# Side-chain edits in a minibinder against ADP-ribosylation factor-like protein 2-binding protein

The target was ADP-ribosylation factor-like protein 2-binding protein from Lepeophtheirus salmonis.

Target sequence: MSNEDIMKSDSKRNNFHSEDDGVILVQSEISEPSNFDKIVGCIEDIVIEDEFQELQQTLLDKHYIHFDENLEENKFIYTEIFEEYTSRVETFIETELSKRIPEFNMKYFIQEFEERKSSLEGEVFDMLFTLTDFMAFKEMFIDYKIVQETGLSASLSTLAL

Starting binder sequence: SKRLRYVTLMLARKVIRQLRHNGTFQGIRDEYSGDVDKANEVIIQVALQDLRAELAKWKRENQ

Modelled complex:
Amino acid sequence: MSNEDIMKSDSKRNNFHSEDDGVILVQSEISEPSNFDKIVGCIEDIVIEDEFQELQQTLLDKHYIHFDENLEENKFIYTEIFEEYTSRVETFIETELSKRIPEFNMKYFIQEFEERKSSLEGEVFDMLFTLTDFMAFKEMFIDYKIVQETGLSASLSTLAL
Amino acid sequence: SKRLRYVTLMLARKVIRQLRHNGTFQGIRDEYSGDVDKANEVIIQVALQDLRAELAKWKRENQ
């Protein structure tokens, strides 16, 4: 058999199919969700649930008053709030993922998330950034404070009709 | 739907972040000089206008 058989197979494969074993690592983007993509899909289901939103709302309500948009310096308390927030939210997500994905490993997922971080876009990734990036966390609390203090939150409730 | 509600809240935060960082909120607060209620009314109107645009964009991209 000549290399031309390989060339025909490559042509067919390059355009439409990701069936070959040699492409499994690359095909995470193509026809089957990678393990990472499956986990992200589960997280999308988790974050829309009332219990998750109630957890996040509780943490925002408890702590937003400590954040000051006008100070460039980070208050000492921000680190304590960051640790509480990440611990509670990561634990919730890990627990829910373990129910849906046997042998789920949060440490391994976080490692892969950090490696891909600069290429990820979307609402669920914006939330996940708040767990690993202190500035994203701080910005979320500042934005929430503005929503509360301007009265915008009442308009958002009405808009959700 | 729960997904639409969640996306709406996330897009609202994105809008707030953008308006805060591009100087729009500070400009409004400066224009109304200590009239917090009036400044907030204008902030809400601008934010809702931008949010509706972001929601329309999201719906087009996810249909």
């Amino acid at each position: 058999m000549s290399n031309e058989d390989i060339m025909k197979s490559d042509s067919k494969r390059n355009n439409f199919h990701s069936e070959d074993d040699g492409v499994i690592l690359v095909q995470s983007e193509i026809s089957e969700p990678s393990n990472f993509d499956k986990i992200v899909g589960c997280i999308e289901d988790i974050v829309i649930e009332d219990e998750f939103q109630e957890l996040q709302q509780t943490l925002l309500d408890k702590h937003y008053i400590h954040f000051d948009e006008n100070l460039e310096e980070n208050k000492f308390i921000y680190t304590e709030i960051f640790e509480e927030y990440t611990s509670r939210v990561e634990t919730f997500i890990e627990t829910e993922l373990s129910k849906r994905i046997p042998e789920f490993n949060m440490k391994y997922f976080i490692q892969e998330f950090e490696e891909r971080k600069s290429s990820l876009e979307g609402e669920v990734f914006d939330m996940l950034f708040t767990l690993t990036d202190f500035m994203a966390f701080k910005e979320m609390f500042i934005d929430y404070k503005i929503v509360q203090e301007t009265g915008l939150s009442a308009s958002l409730s009405t808009l959700a009709l | 739907s729960k997904r639409l509600r969640y996306v709406t809240l996330m897009l609202a935060r994105k809008v707030i972040r953008q308006l805060r960082h591009n100087g729009t909120f500070q400009g409004i607060r400066d224009e109304y000089s200590g009239d917090v209620d009036k400044a907030n009314e204008v902030i809400i109107q601008v934010a809702l206008q931008d949010l509706r645009a972001e929601l329309a964009k999201w719906k087009r991209e996810n249909q």

All structures and outcomes described here came from computed predictions of the interface, not from measurements of binding.

## Design 1: K2→Q

Replacing lysine with glutamine near the start of the binder's first helix gave a design that underperformed the starting sequence in silico. K2 had rested against target I48 and formed a salt bridge with E49. Q2 instead hydrogen-bonded to the I48 backbone, and binder M10 lost its contact with target E123. The neutral amide probably could not make up for the lost charge pair and packing, so K2 stayed.

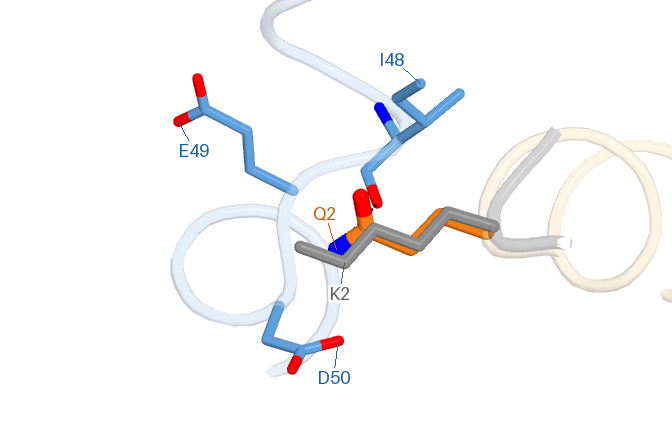
K2→Q near target I48, E49 and D50, with the old side chain in gray, the new one in orange and target residues in blue. The close-ups each come from a single predicted structure, whose polar contacts are dashed; only those that persist from model to model count as bonds in the text.

## Design 2: L55→M

The L55→M edit in helix 3 left the design about level with the start. Leucine and methionine both only grazed target L159, so exchanging one hydrophobic side chain for another probably mattered little here. Leucine was retained.

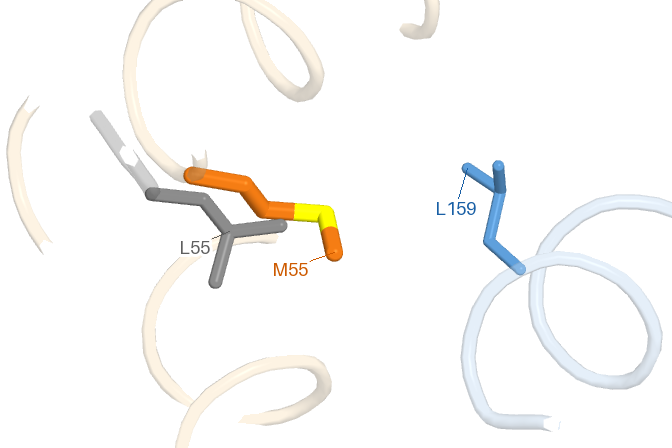
L55→M beside target L159.

## Design 3: H21→K

With H21→K in helix 1, the design roughly matched the starting sequence. The histidine's hydrogen bond to target E139 became a salt bridge from lysine. Either polar partner seemed to suit this carboxylate, and the edit was not carried forward.

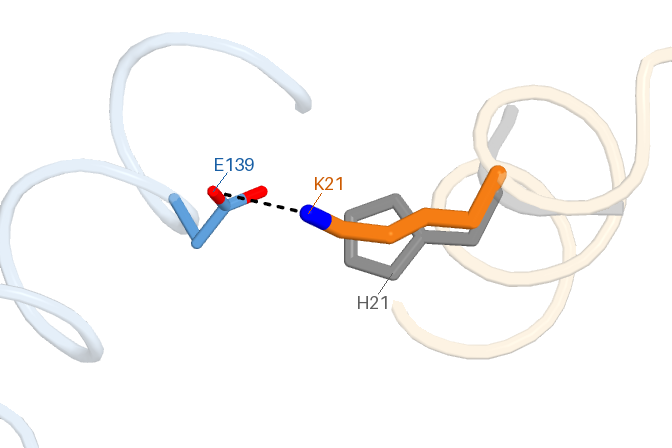
H21→K beside target E139.

## Design 4: Y6→F

The design carrying Y6→F in helix 1 outperformed the start in silico by a large margin. Y6 had lain against target V47 and I48; F6 kept both and also reached E123 and V124. Elsewhere, binder R5 gained a hydrogen bond to the backbone of target I48, while binder M10 and R13 picked up contacts with target D126 and D143, respectively.

Phenylalanine is tyrosine without the hydroxyl. Burying a hydroxyl without a hydrogen-bond partner is costly, so its removal may have let the ring settle among the target's nonpolar side chains. This became the best design so far.

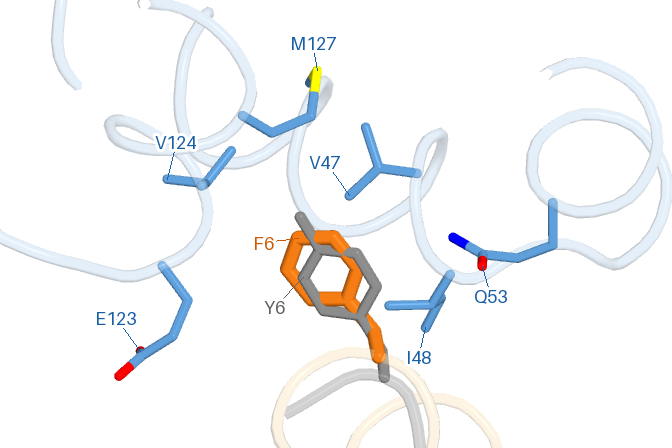
Y6→F among target V47, I48, Q53, E123, V124 and M127.

## Design 5: I44→M

Adding I44→M in helix 3 made little difference relative to the best design so far. I44 had touched target T150, G151 and L152, whereas methionine kept only L152. New contacts from binder L4, I43 and L55 to target A160, T150 and L159, respectively, may have offset that loss. I44 remained.

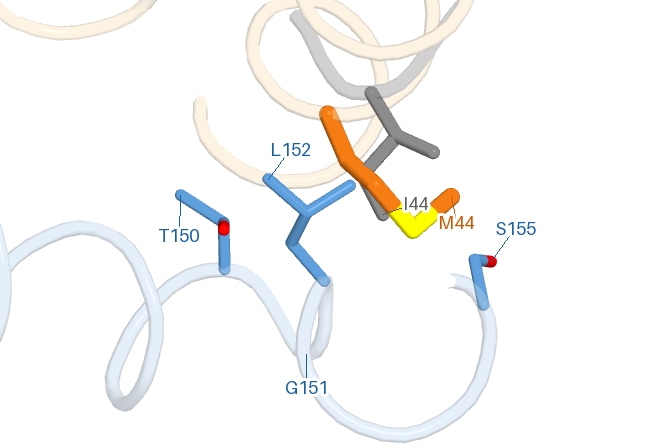
I44→M near target T150, G151, L152 and S155.

## Design 6: T8→I

T8→I, in helix 1, came out about even with the best design so far. Isoleucine preserved threonine's contact with target A160 and added L159, but binder V7 lost contact with target E123. The extra hydrophobic contact brought no evident net benefit, and the edit was set aside.

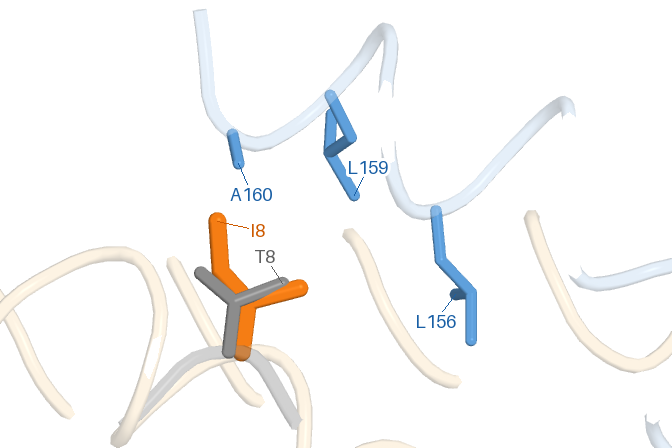
T8→I near target L156, L159 and A160.

## Design 7: W58→Y

Exchanging W58 for tyrosine in helix 3 left the standing essentially unchanged. Either ring merely brushed target E123, which may explain the tolerance. Contacts appeared between binder R3 and target I48 and between binder L55 and target L159, but without a clear gain, so W58 was kept.

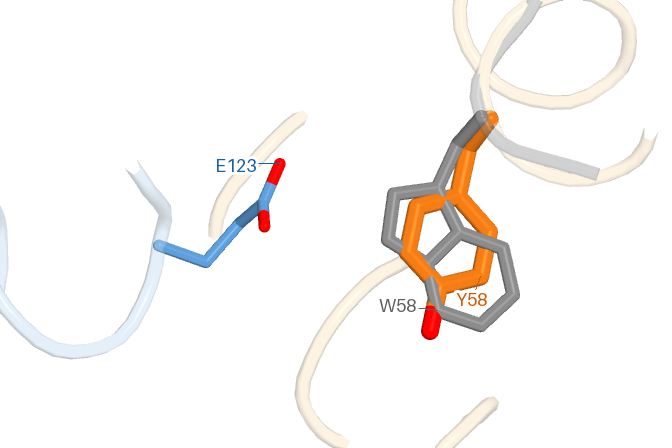
W58→Y beside target E123.

## Design 8: V7→L

The V7→L design, edited in helix 1, performed much like the best design so far. Both side chains leaned against target E123, although binder R13 and R17 stopped packing against target D143. The longer side chain found no new partner, and valine stayed.

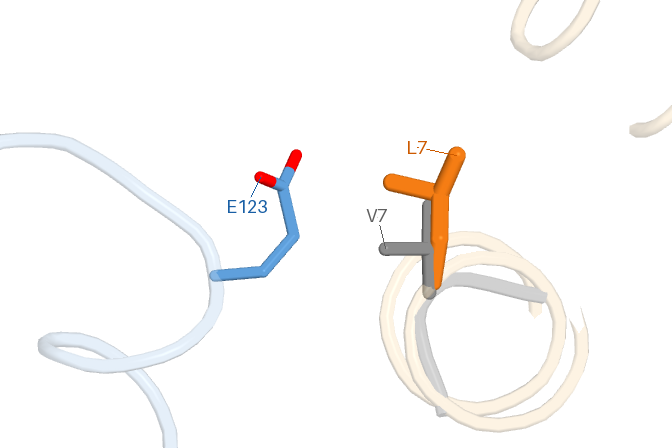
V7→L beside target E123.

## Design 9: I16→H

With I16→H in helix 1, the design underperformed the best design so far in silico by a wide margin. Isoleucine had nestled against target D143, I146 and L152. Histidine kept D143 and I146, added a hydrogen bond to D143 and traded L152 for V147. Binder R13 and R17 also lost their packing against target D143, as did binder R5 against target A160.

A flat, polar ring was probably a poor substitute for a branched hydrocarbon on this largely hydrophobic patch, even with a new hydrogen bond. I16 was retained.

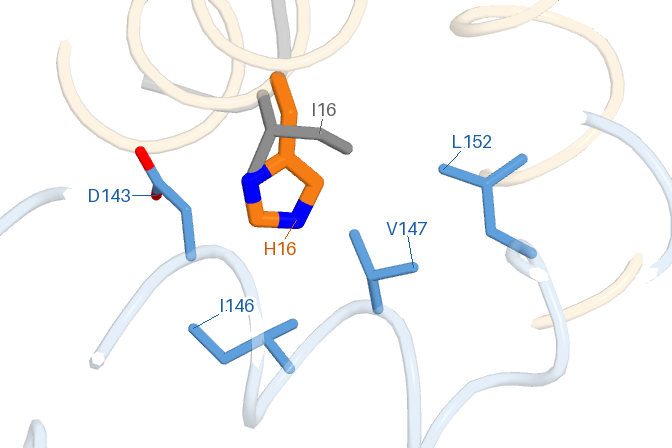
I16→H among target D143, I146, V147 and L152.

## Design 10: R5→T

R5→T in helix 1 underperformed in silico against the best design so far. Arginine had provided a hydrogen bond to the backbone of target I48, a salt bridge with D50 and contact with A160. Threonine scarcely reached A160, and binder R13 lost contact with target M140. The short, branched side chain apparently gave up these interactions without finding replacements, and the edit was dropped.

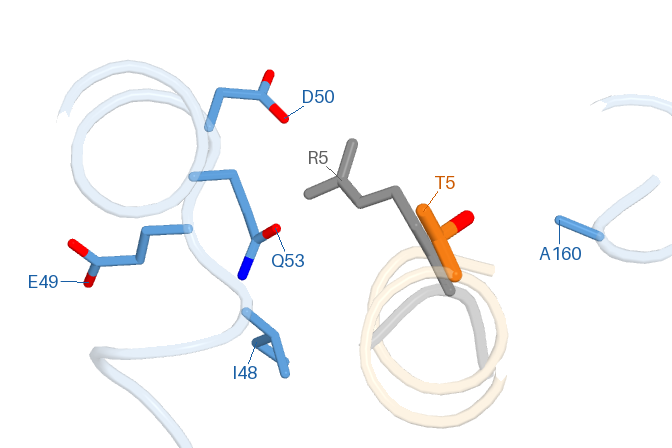
R5→T near target I48, E49, D50, Q53 and A160.

## Design 11: R13→L

Changing R13 to leucine in helix 1 produced a design that outperformed the best design so far in silico. Leucine kept arginine's contacts with target M140 and D143 and added Y144. A compact hydrophobic group plausibly suited the methionine and aromatic ring better than a long, charged one.

The surrounding contacts shifted too. Binder K2 gained a backbone hydrogen bond with target Q53, and binder R3 and L4 met target I48 and A160, respectively. Target I48 lost its hydrogen bond from binder R5 and its contact with binder F6, while binder R20 left target I146. R13→L was carried forward alongside Y6→F.

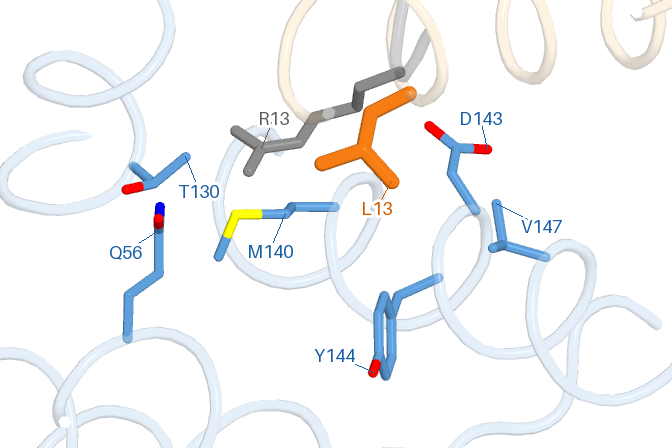
R13→L among target residues including M140, D143, Y144 and V147.

## Design 12: F6→I

The F6→I design, edited in helix 1, underperformed the best design so far in silico. Phenylalanine had spanned target V47, E123 and V124, whereas isoleucine touched only Q53, and binder L13 lost target M140. Taken with the tyrosine result, this suggested that the site needed both the reach of a ring and a nonpolar tip. F6 stayed.

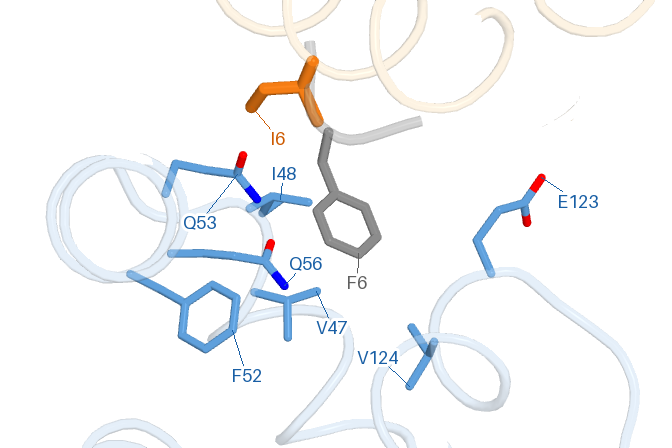
F6→I among target residues including V47, Q53, E123 and V124.

## Design 13: R5→N

R5→N in helix 1 was roughly on a par with the best design so far. Arginine had by now been lying against target Q53 and A160; asparagine touched L161 instead. Binder K2 lost its contacts with target I48 and Q53, while binder R3 moved from target I48 to Q53 and D50, forming a salt bridge with the latter.

That compensation may explain why asparagine was tolerated when threonine was not, although the two edits were made in different backgrounds. R5 was kept.

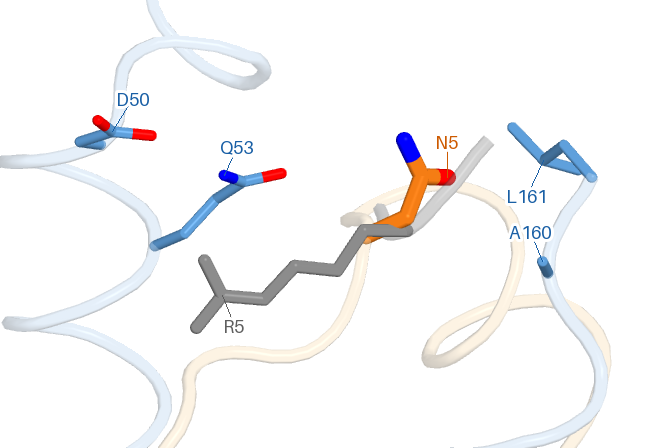
R5→N near target D50, Q53, A160 and L161.

## Design 14: R20→L

Putting leucine in place of R20 in helix 1 changed the outcome very little. Arginine had formed salt bridges with target E69, E139 and D143 and touched I142; leucine contacted only I146. Binder H21 also lost its hydrogen bond to target E139, while binder I44 gained target L152. Salt bridges compete with hydration, so the new hydrophobic contacts may have been enough to balance their loss. The edit was not adopted.

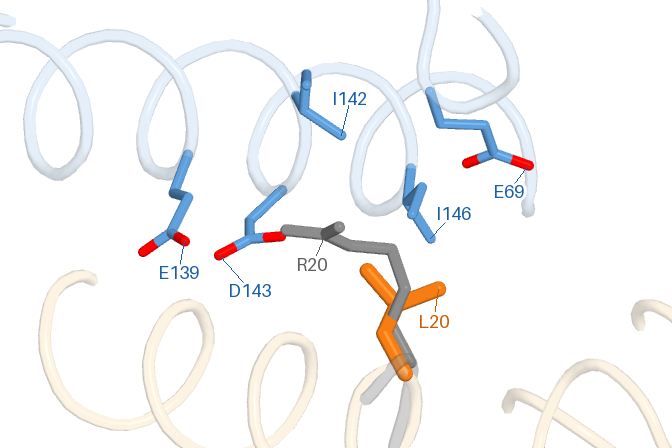
R20→L near target E69, E139, I142, D143 and I146.

## Design 15: R17→Y

R17→Y in helix 1 approximately tied with the best design so far. Tyrosine still lay against target E139 but gave up arginine's salt bridges to E139 and D143. Those charge pairs seemed dispensable here, though the contacts did not show why. R17 remained.

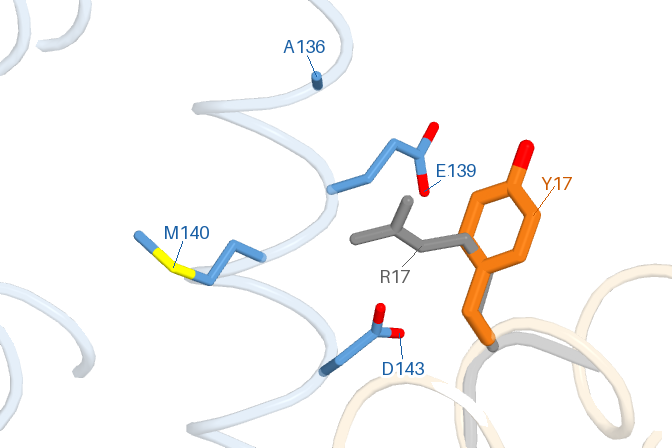
R17→Y near target A136, E139, M140 and D143.

## Design 16: F25→I

With F25→I in helix 2, the design outperformed the best design so far in silico. Both residues touched target I146, so the local contact did not explain the gain. In helix 3, however, binder N40 gained a hydrogen bond to the backbone of target E149, and binder I44 met target L152. The smaller side chain may have let that helix sit more snugly against the target. The edit was carried forward.

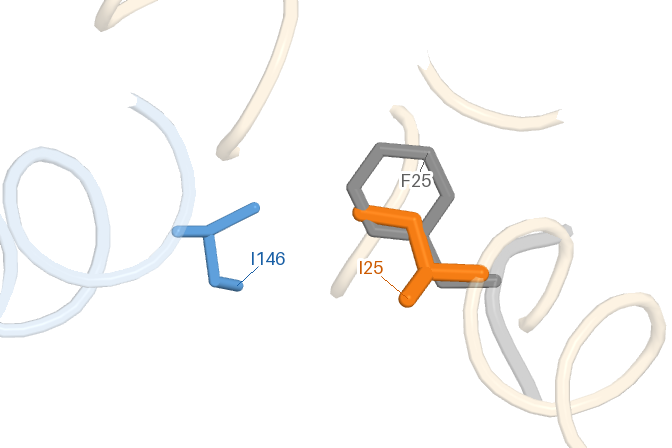
F25→I beside target I146.

## Design 17: L4→V

Shortening L4 to valine in helix 1 gave a result comparable to the best design so far. Both side chains contacted target A160, suggesting that either was long enough to reach it. Leucine was retained.

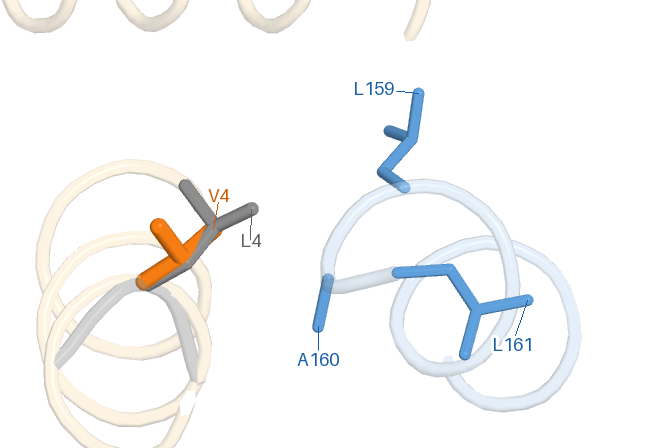
L4→V near target L159, A160 and L161.

## The best design overall

Design 16, combining Y6→F, R13→L and F25→I, was the best overall. It far outperformed the start in silico, and its interface was predicted with confidence.

Final binder sequence: SKRLRFVTLMLALKVIRQLRHNGTIQGIRDEYSGDVDKANEVIIQVALQDLRAELAKWKRENQ

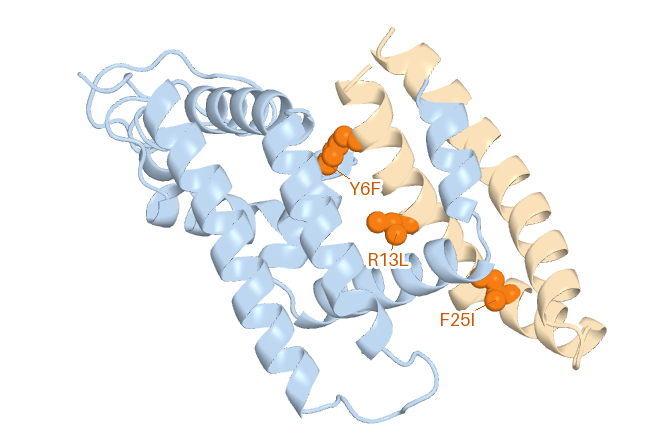
The whole final complex, with the target in pale blue, the binder in pale orange and the side chains that differ from the start as orange spheres.

## What this target wants from a binder

The predictions favored a hydrophobic face on binder helix 1: phenylalanine at position 6 against target V47, E123 and V124, leucine at 13 against target M140, D143 and Y144, and isoleucine at 16 against target D143, I146 and L152. Isoleucine was also preferred to phenylalanine at binder position 25, beside target I146. In helix 3, binder I44, L48, L51 and L55 covered the target stretch from T150 to L159.

Charged positions were less consistent. The predictions favored lysine over glutamine at binder position 2 and arginine over threonine at 5, where asparagine was tolerated. Binder R17, R20 and H21 faced the acidic patch around target E139, but each accepted a replacement when changed alone. Conservative swaps at binder positions 4, 7, 44, 55 and 58 made little difference. The clearest choices to avoid for predicted binding were tyrosine at position 6 and histidine at 16, followed by isoleucine at 6, glutamine at 2 and threonine at 5.